Side-chain replacements in a minibinder against ribosomal protein uL11

A proline, set between an asparagine and an alanine in a proline-rich loop, is the landmark of the site considered here on large ribosomal subunit protein uL11 from Bifidobacterium longum. Nearby lie a helical stretch containing glycines and another helix that presents isoleucine, methionine and lysine. The binder is a helical miniprotein of 65 residues. All structures and all statements about binding below come from computation, and none from experiment.

Target sequence: MAPKKKVSALIKLQIQAGKANPAPPLGPALGSHGVNIMDFCKAYNAQTQDKMGQVIPVEITVYEDRSFTFVLKTPPAAALLKKAAGVEKGTENPLTHKVGSVTKAQVREIAEIKMEDLSARDIEAGMKIIEGTARSMGITVTD

Starting binder sequence: PTIEELFNLDYENMSVEEQREWIRALNRAIREERPSEEDIEILKDALRENLKTPELYRFFLEELQ

Folding the sequences together gives this model.
């Protein structure tokens, strides 16, 4: 039976893979709880080296002795769509200003990554949710 | 101030001159805390995109010596 440590804080952030550093919002979030910011950055960057280019949500558990653990979550659908479409920014008016496109295969891939976070019964329902997000961003779904 | 305390400041909203003084303070903290080379590369990444001018980043690199 593993020893139980008492949780002092739970910190939820979104960090680019391989790009954790002490700039806001990460540094102040960790520093306010006494966590060694550089130790976290090194661990996070090492675990996310193979995912460069993605924004990865992380849940950081801080314990009373100021140690930490963290769990990587699936990236937000909007970030995955931006990467797949090759765009940096969504549109203010998706009805008249399209900013890029993704294929159905790319939509399926994103839905598979996000399945545990989606309120969907199967991959086809998940794909419809991802397509809706793409349309709201001005990203066209192509065959 | 420590490296941590300096990054808790809202340095992104400082003027160019205020960021210059912030950089001097950061380089003093680095000399005192002696972070690893790996840590220094992380600090460089933090500053590369978050300073008001590229000249401030070069100033940081020069002062790091």
């Amino acid at each position: 039976m593993a020893p139980k440590k008492k949780v002092s804080a739970l910190i939820k952030l979104q960090i680019q893979a391989g790009k954790a550093n002490p700039a806001p919002p990460l540094g102040p979030a960790l520093g306010s709880h006494g966590v060694n910011i550089m130790d976290f950055c090194k661990a996070y960057n090492a675990q996310t080296q193979d995912k460069m280019g993605q924004v990865i949500p992380v849940e950081i558990t801080v314990y009373e002795d100021r140690s930490f653990t963290f769990v990587l979550k699936t990236p937000p659908a909007a970030a995955l769509l931006k990467k797949a479409a090759g765009v940096e920014k969504g549109t203010e008016n998706p009805l008249t200003h399209k900013v890029g496109s993704v294929t159905k295969a790319q939509v399926r891939e994103i839905a598979e990554i996000k399945m545990e976070d989606l309120s969907a019964r199967d991959i086809e329902a998940g794909m419809k949710i991802i397509e809706g997000t793409a349309r709201s961003m001005g990203i066209t779904v192509t065959d | 101030p420590t490296i941590e305390e300096l990054f808790n400041l809202d340095y992104e909203n400082m003027s160019v001159e205020e960021q210059r003084e912030w950089i001097r303070a950061l380089n003093r903290a680095i000399r005192e805390e002696r972070p690893s080379e790996e840590d220094i590369e992380i600090l460089k990444d933090a500053l590369r995109e978050n300073l008001k001018t590229p000249e401030l980043y070069r100033f940081f690199l020069e002062e790091l010596q």

In the starting model, that proline, target Pro22, meets binder Phe7 from helix 1 and Leu43 and Ala46 from helix 3. Helix 3 also lies against target Asn21, Met38, Cys41 and Lys42, while binder Glu4 reaches target Ile37. Each variant is made from, and compared with, the best design so far, called the baseline.

(1) Ile42Met leaves predicted binding essentially unchanged. In helix 3, the isoleucine rests against target Asn21, Met38, Cys41 and Lys42, and methionine exchanges the Lys42 contact for one with Pro22. Elsewhere, binder Glu4 gains target Asn36, binder Ala46 gains target Ala23, and binder Glu38 loses target Lys42. A flexible hydrophobic chain of similar size seems to serve equally well, and the baseline keeps isoleucine.

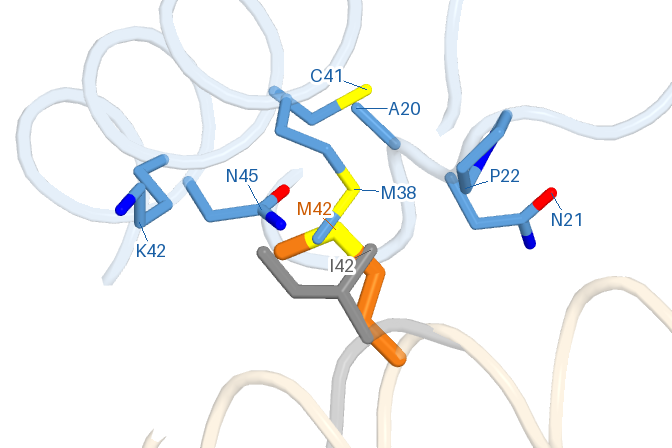
Ile42Met, with the old side chain in gray, the new one in orange, and target residues including Asn21, Pro22, Met38, Cys41 and Lys42 in blue. The close-ups each come from a single predicted structure, whose polar contacts are dashed; the text goes by what most predictions agree on, which may be fewer bonds.

(2) Glu4Pro makes no appreciable difference to predicted binding. The glutamate, early in helix 1, lies against target Ile37, which proline only grazes. That contact appears to contribute little in this baseline, and proline is often tolerated in the first turn of a helix. The replacement is not kept.

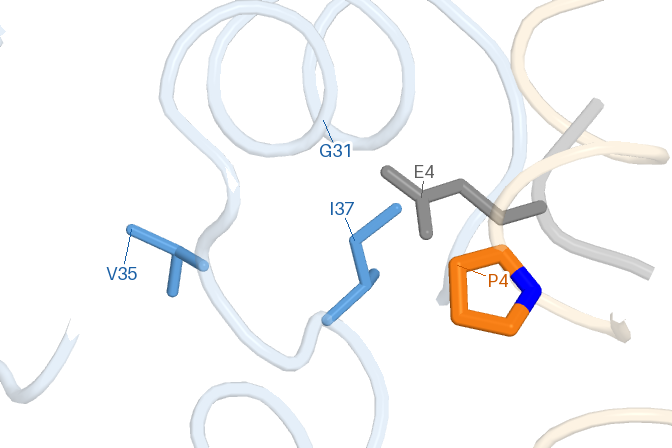
Glu4Pro beside target Gly31, Val35 and Ile37.

(3) With Tyr11Ile, predicted binding is again unchanged. This loop tyrosine brushes target Ala23 and Pro24, whereas isoleucine has no consistent partner on the target. Binder Glu49 gains a hydrogen bond to target Asn21, but there is no net advantage, and tyrosine stays.

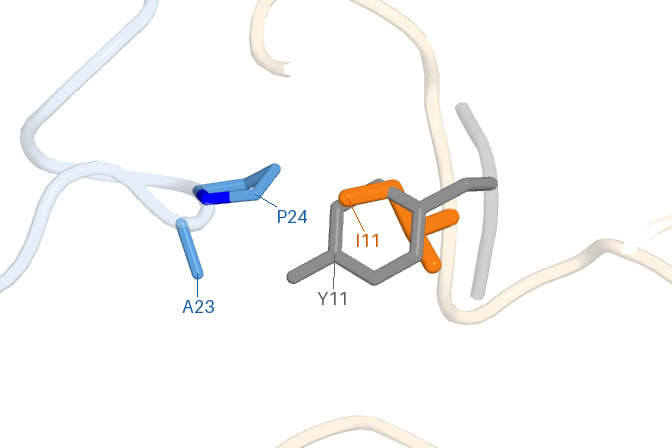
Tyr11Ile with target Ala23 and Pro24.

(4) Phe7Tyr is predicted to bind worse. The helix 1 phenylalanine sits against target Pro22, a common pairing of an aromatic ring with a proline ring. The tyrosine variant cannot be placed reliably on the target, so its contacts are unknown. The added hydroxyl may be unwelcome in this nonpolar setting.

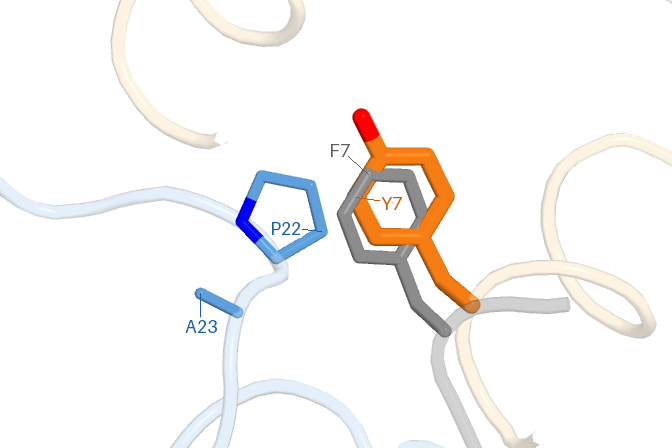
Phe7Tyr next to target Pro22 and Ala23.

(5) Ile42Trp reduces predicted binding. Where isoleucine fits among target Asn21, Met38, Cys41 and Lys42, tryptophan yields no trustworthy model of the complex. Since methionine is tolerated here, the likely difficulty is the bulk and rigidity of the indole ring.

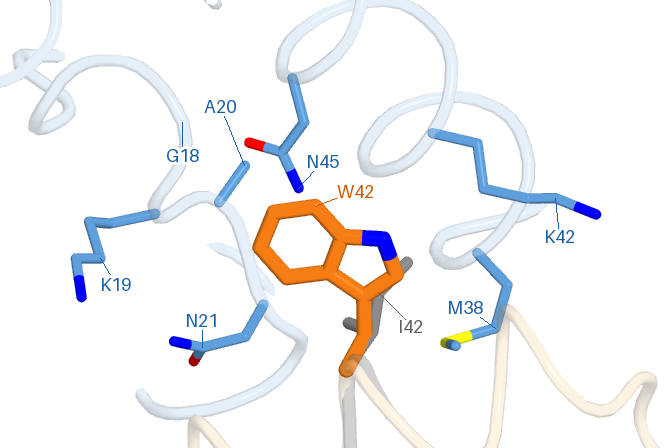
Ile42Trp laid onto the baseline's pose, among target residues including Ala20, Asn21, Met38 and Lys42.

(6) Glu12Asp is predicted to bind about as well as the baseline. Either acid at this loop position only skims target Pro24. Shortening the side chain while preserving its charge seems to matter little, and glutamate is retained.

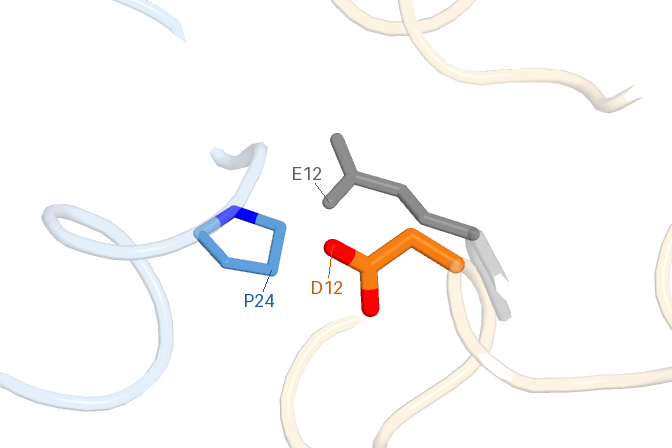
Glu12Asp near target Pro24.

(7) Asp45Val lowers predicted binding. The helix 3 aspartate has only a glancing contact with target Asn21, yet the valine variant has no well-defined position on the target. The contacts do not explain the loss, although the low helix propensity of valine could contribute.

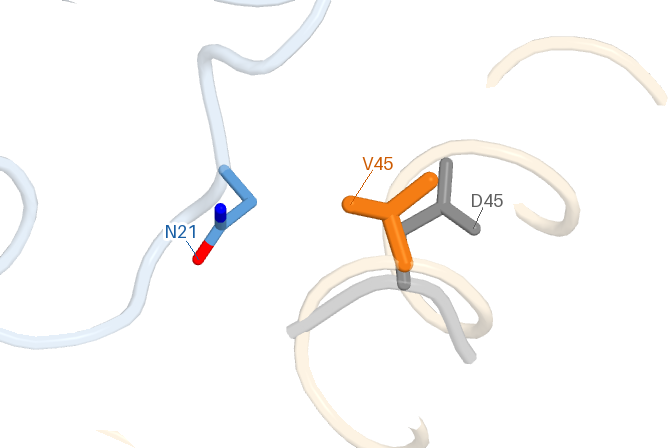
Asp45Val with target Asn21.

(8) For Glu38Phe, predicted binding is reduced. The binder's glutamate, in helix 3, lies alongside target Lys42, and with phenylalanine the arrangement of the complex becomes uncertain. An acidic side chain plausibly suits the neighborhood of this lysine better than a large, uncharged ring.

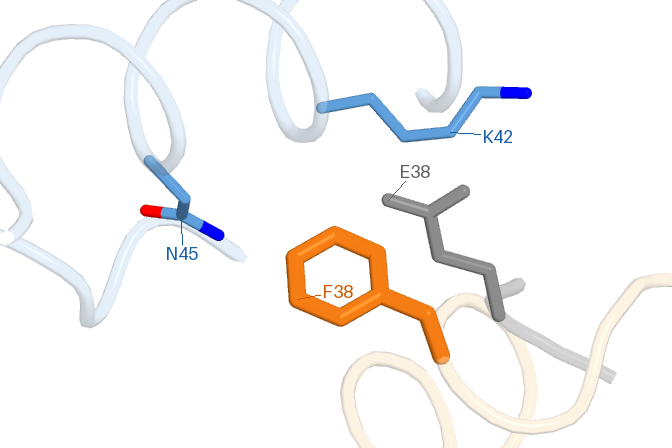
Glu38Phe beside target Lys42 and Asn45.

(9) The Asp39Trp variant is also predicted to bind worse. In helix 3, the aspartate contacts target Met38 and forms a salt bridge with target Lys42. The variant gives no dependable geometry to inspect, but tryptophan cannot supply that charge pairing and needs far more room. Either factor could account for the result.

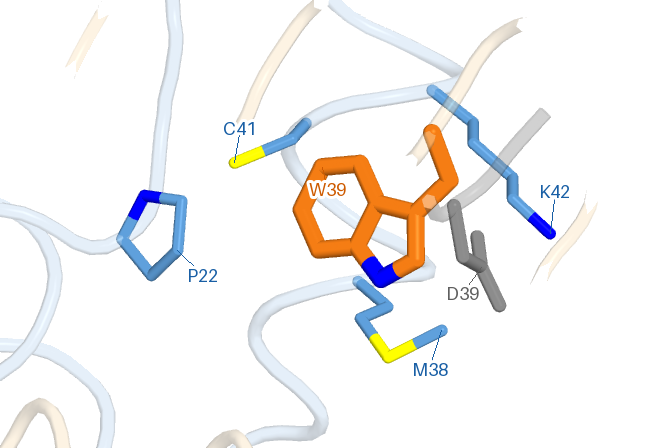
Asp39Trp with target Pro22, Met38, Cys41 and Lys42.

(10) Leu43Asn weakens predicted binding. This helix 3 leucine spans target Pro22 and Met38, both nonpolar, whereas the asparagine variant cannot be positioned with confidence. A shorter, polar amide would probably cover that surface poorly and pay a cost for leaving water.

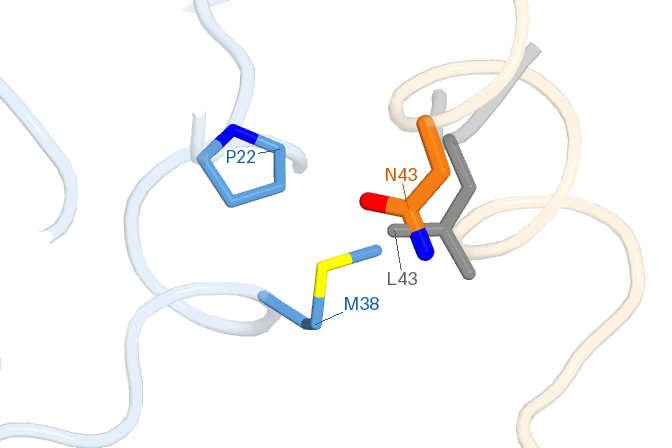
Leu43Asn superimposed on the baseline's pose, with target Pro22 and Met38.

(11) With Ala46Ser, predicted binding is greatly reduced. The alanine methyl group in helix 3 nestles against target Asn21 and Pro22, and no reliable complex emerges with serine. So large a response to an added hydroxyl suggests a close fit with little tolerance for polarity or extra volume.

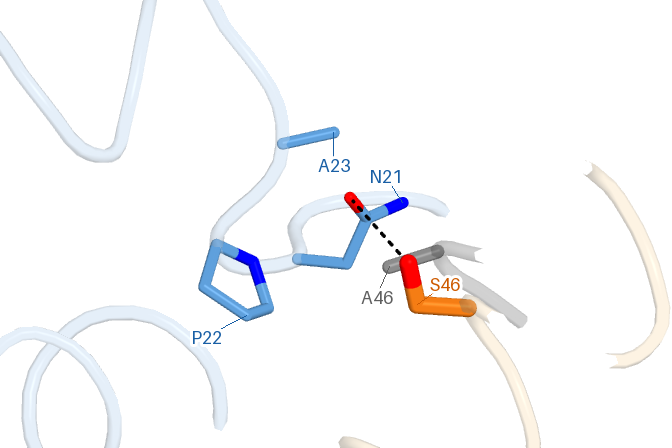
Ala46Ser beside target Asn21, Pro22 and Ala23.

(12) Glu4Trp is predicted to bind worse than the baseline, which is still the starting design. Glutamate contacts target Ile37, but the tryptophan variant is modelled too uncertainly to assign contacts. Because proline gives up most of the same contact without penalty, the large ring is a likelier cause than the loss of glutamate.

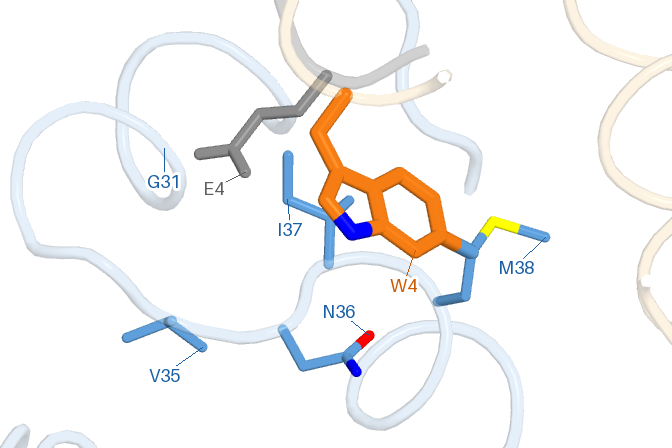
Glu4Trp with target Gly31 and the segment from Val35 to Met38.

(13) Asn8Ala greatly improves predicted binding and becomes the baseline. The helix 1 asparagine only brushes target Gly27 and Pro28, whereas alanine settles against target Gly31. Glycine has no side chain, so a small, helix-favoring residue opposite it may let the helices approach more closely. Binder Glu4 also gains contact with target Asn36 and a hydrogen bond to the backbone of target Met38. In helix 3, Ala46 now reaches target Ala23, while Ile42 loses target Cys41.

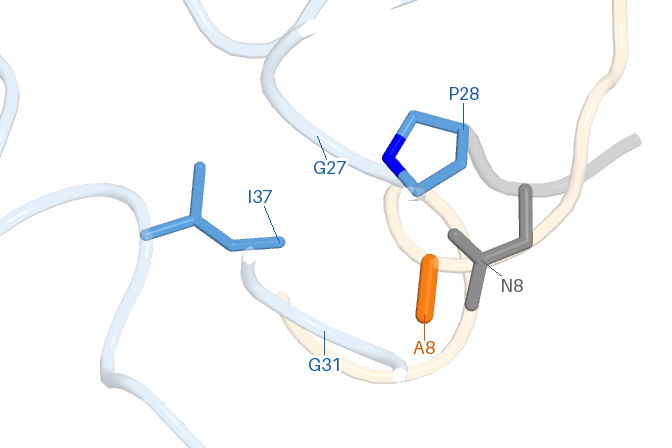
Asn8Ala with target Gly27, Pro28, Gly31 and Ile37.

(14) Ile42Trp, now made on the Ala8 baseline, is predicted to bind far worse. Tryptophan keeps the isoleucine's contacts with target Asn21, Met38 and Lys42, adds Cys41, and forms a hydrogen bond to the backbone of target Ala20. These additions do not explain the decline, and they show that more contacts need not mean a better interface. As in variant 5, the ring may simply be too large.

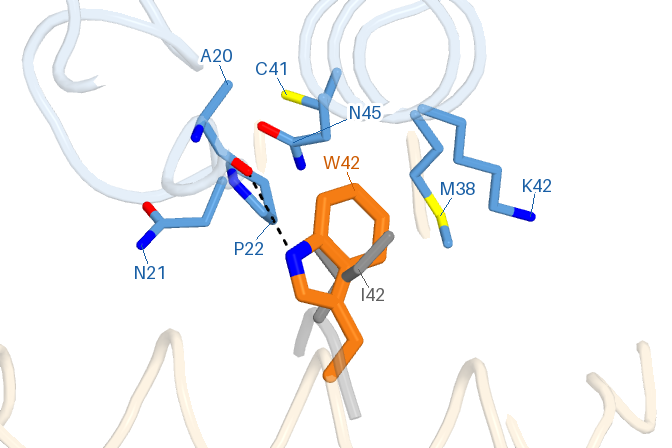
Ile42Trp among target residues including Ala20, Asn21, Met38, Cys41 and Lys42.

(15) With Glu12Arg, predicted binding is improved, and the replacement joins Ala8 in the baseline. The loop glutamate by now rests against target Pro24. Arginine does the same, and binder Asp10 comes into contact with that proline as well. Given that aspartate at position 12 makes no difference in variant 6, the longer chain or positive charge may help seat this otherwise acidic loop, although no salt bridge to the target appears.

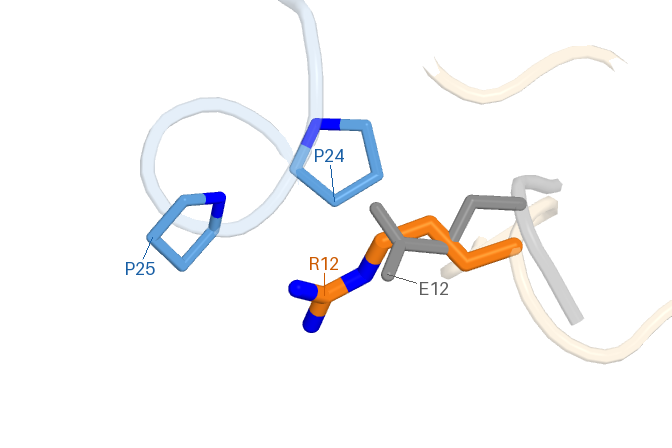
Glu12Arg next to target Pro24 and Pro25.

(16) Glu4Leu reduces predicted binding. In the current baseline, glutamate touches target Asn36 and Ile37 and forms hydrogen bonds to the backbone of Ile37 and Met38. Leucine retains only the Asn36 contact, and binder Ile42 loses a contact with target Pro22. A sizeable nonpolar group seems poorly suited to this polar stretch of backbone, in keeping with the tryptophan result at this position.

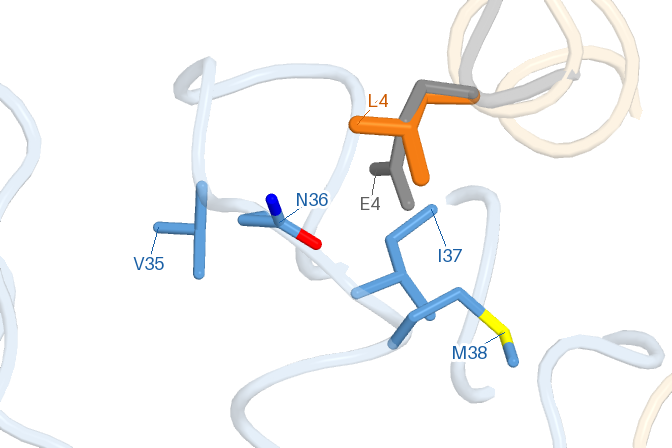
Glu4Leu with target Val35, Asn36, Ile37 and Met38.

(17) Phe7Tyr, repeated on the baseline carrying Ala8 and Arg12, is again predicted to bind worse. Both rings lie against target Pro22, so the contacts alone offer no explanation. The hydroxyl gains no hydrogen bond to the target and may be costly to bury. Phenylalanine stays.

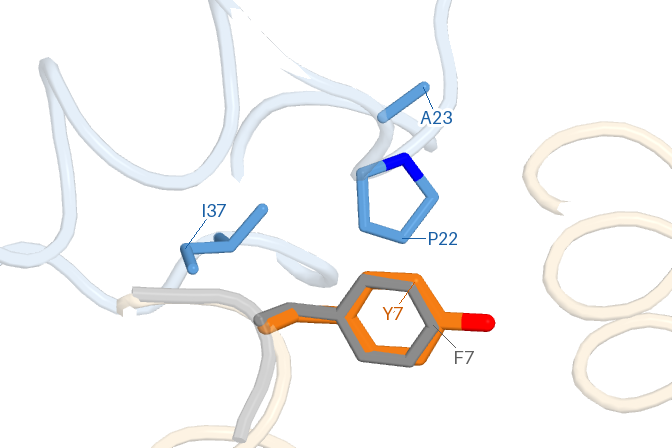
Phe7Tyr beside target Pro22, Ala23 and Ile37.

(18) Glu4Asn is predicted to bind better and is carried forward. Glutamate bonds to the backbone of target Ile37 and Met38, whereas asparagine bonds to that of Val35 and Ile37, staying against Ile37 but giving up Asn36. An amide can both donate and accept hydrogen bonds, while a carboxylate only accepts them. This versatility, on a shorter side chain, may match the target backbone better.

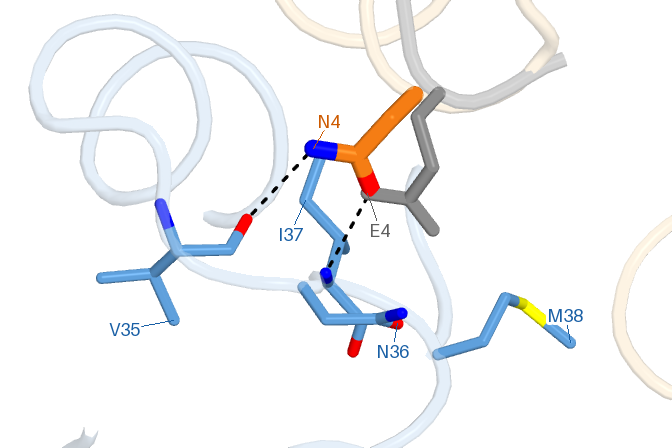
Glu4Asn with target Val35, Asn36, Ile37 and Met38.

The best design of the series is Glu4Asn + Asn8Ala + Glu12Arg. It is predicted to bind far better than the starting design, and its interface is modelled with confidence.

Final binder sequence: PTINELFALDYRNMSVEEQREWIRALNRAIREERPSEEDIEILKDALRENLKTPELYRFFLEELQ

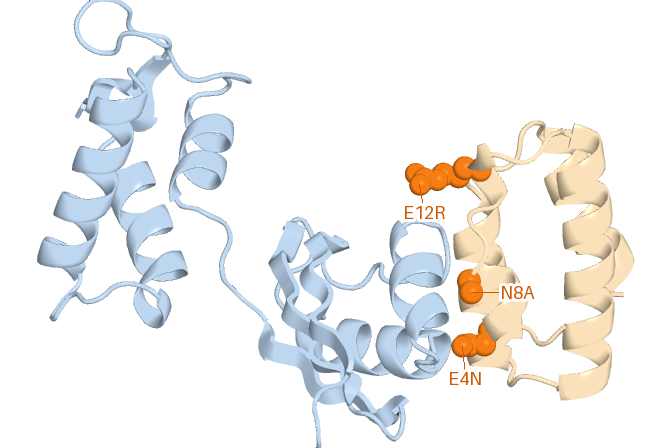
The final complex, with the target in pale blue, the binder in pale orange, and the side chains that differ from the start as orange spheres.

Against this target, the predictions favor a close fit over added bulk. In binder helix 1, they favor a short amide at position 4 for the backbone of target Val35 and Ile37, phenylalanine at position 7 for target Pro22, and alanine at position 8 opposite target Gly31. In the following loop, Asp10, Tyr11 and Arg12 gather around target Pro24, with arginine preferred to an acid at position 12.

In helix 3, the predictions favor acids at positions 38 and 39 beside target Lys42, a medium-sized hydrophobic residue at position 42 between target Asn21 and Met38, and alanine at position 46 against the target loop from Asn21 to Ala23. Binder Leu43 and Asp45 are not among the main contacts of the final model, but each is preferred to the one alternative tried. The predictions disfavor tryptophan at positions 4, 39 and 42, leucine at 4, phenylalanine at 38, and an added hydroxyl at 7 or 46, where the binder meets target Pro22.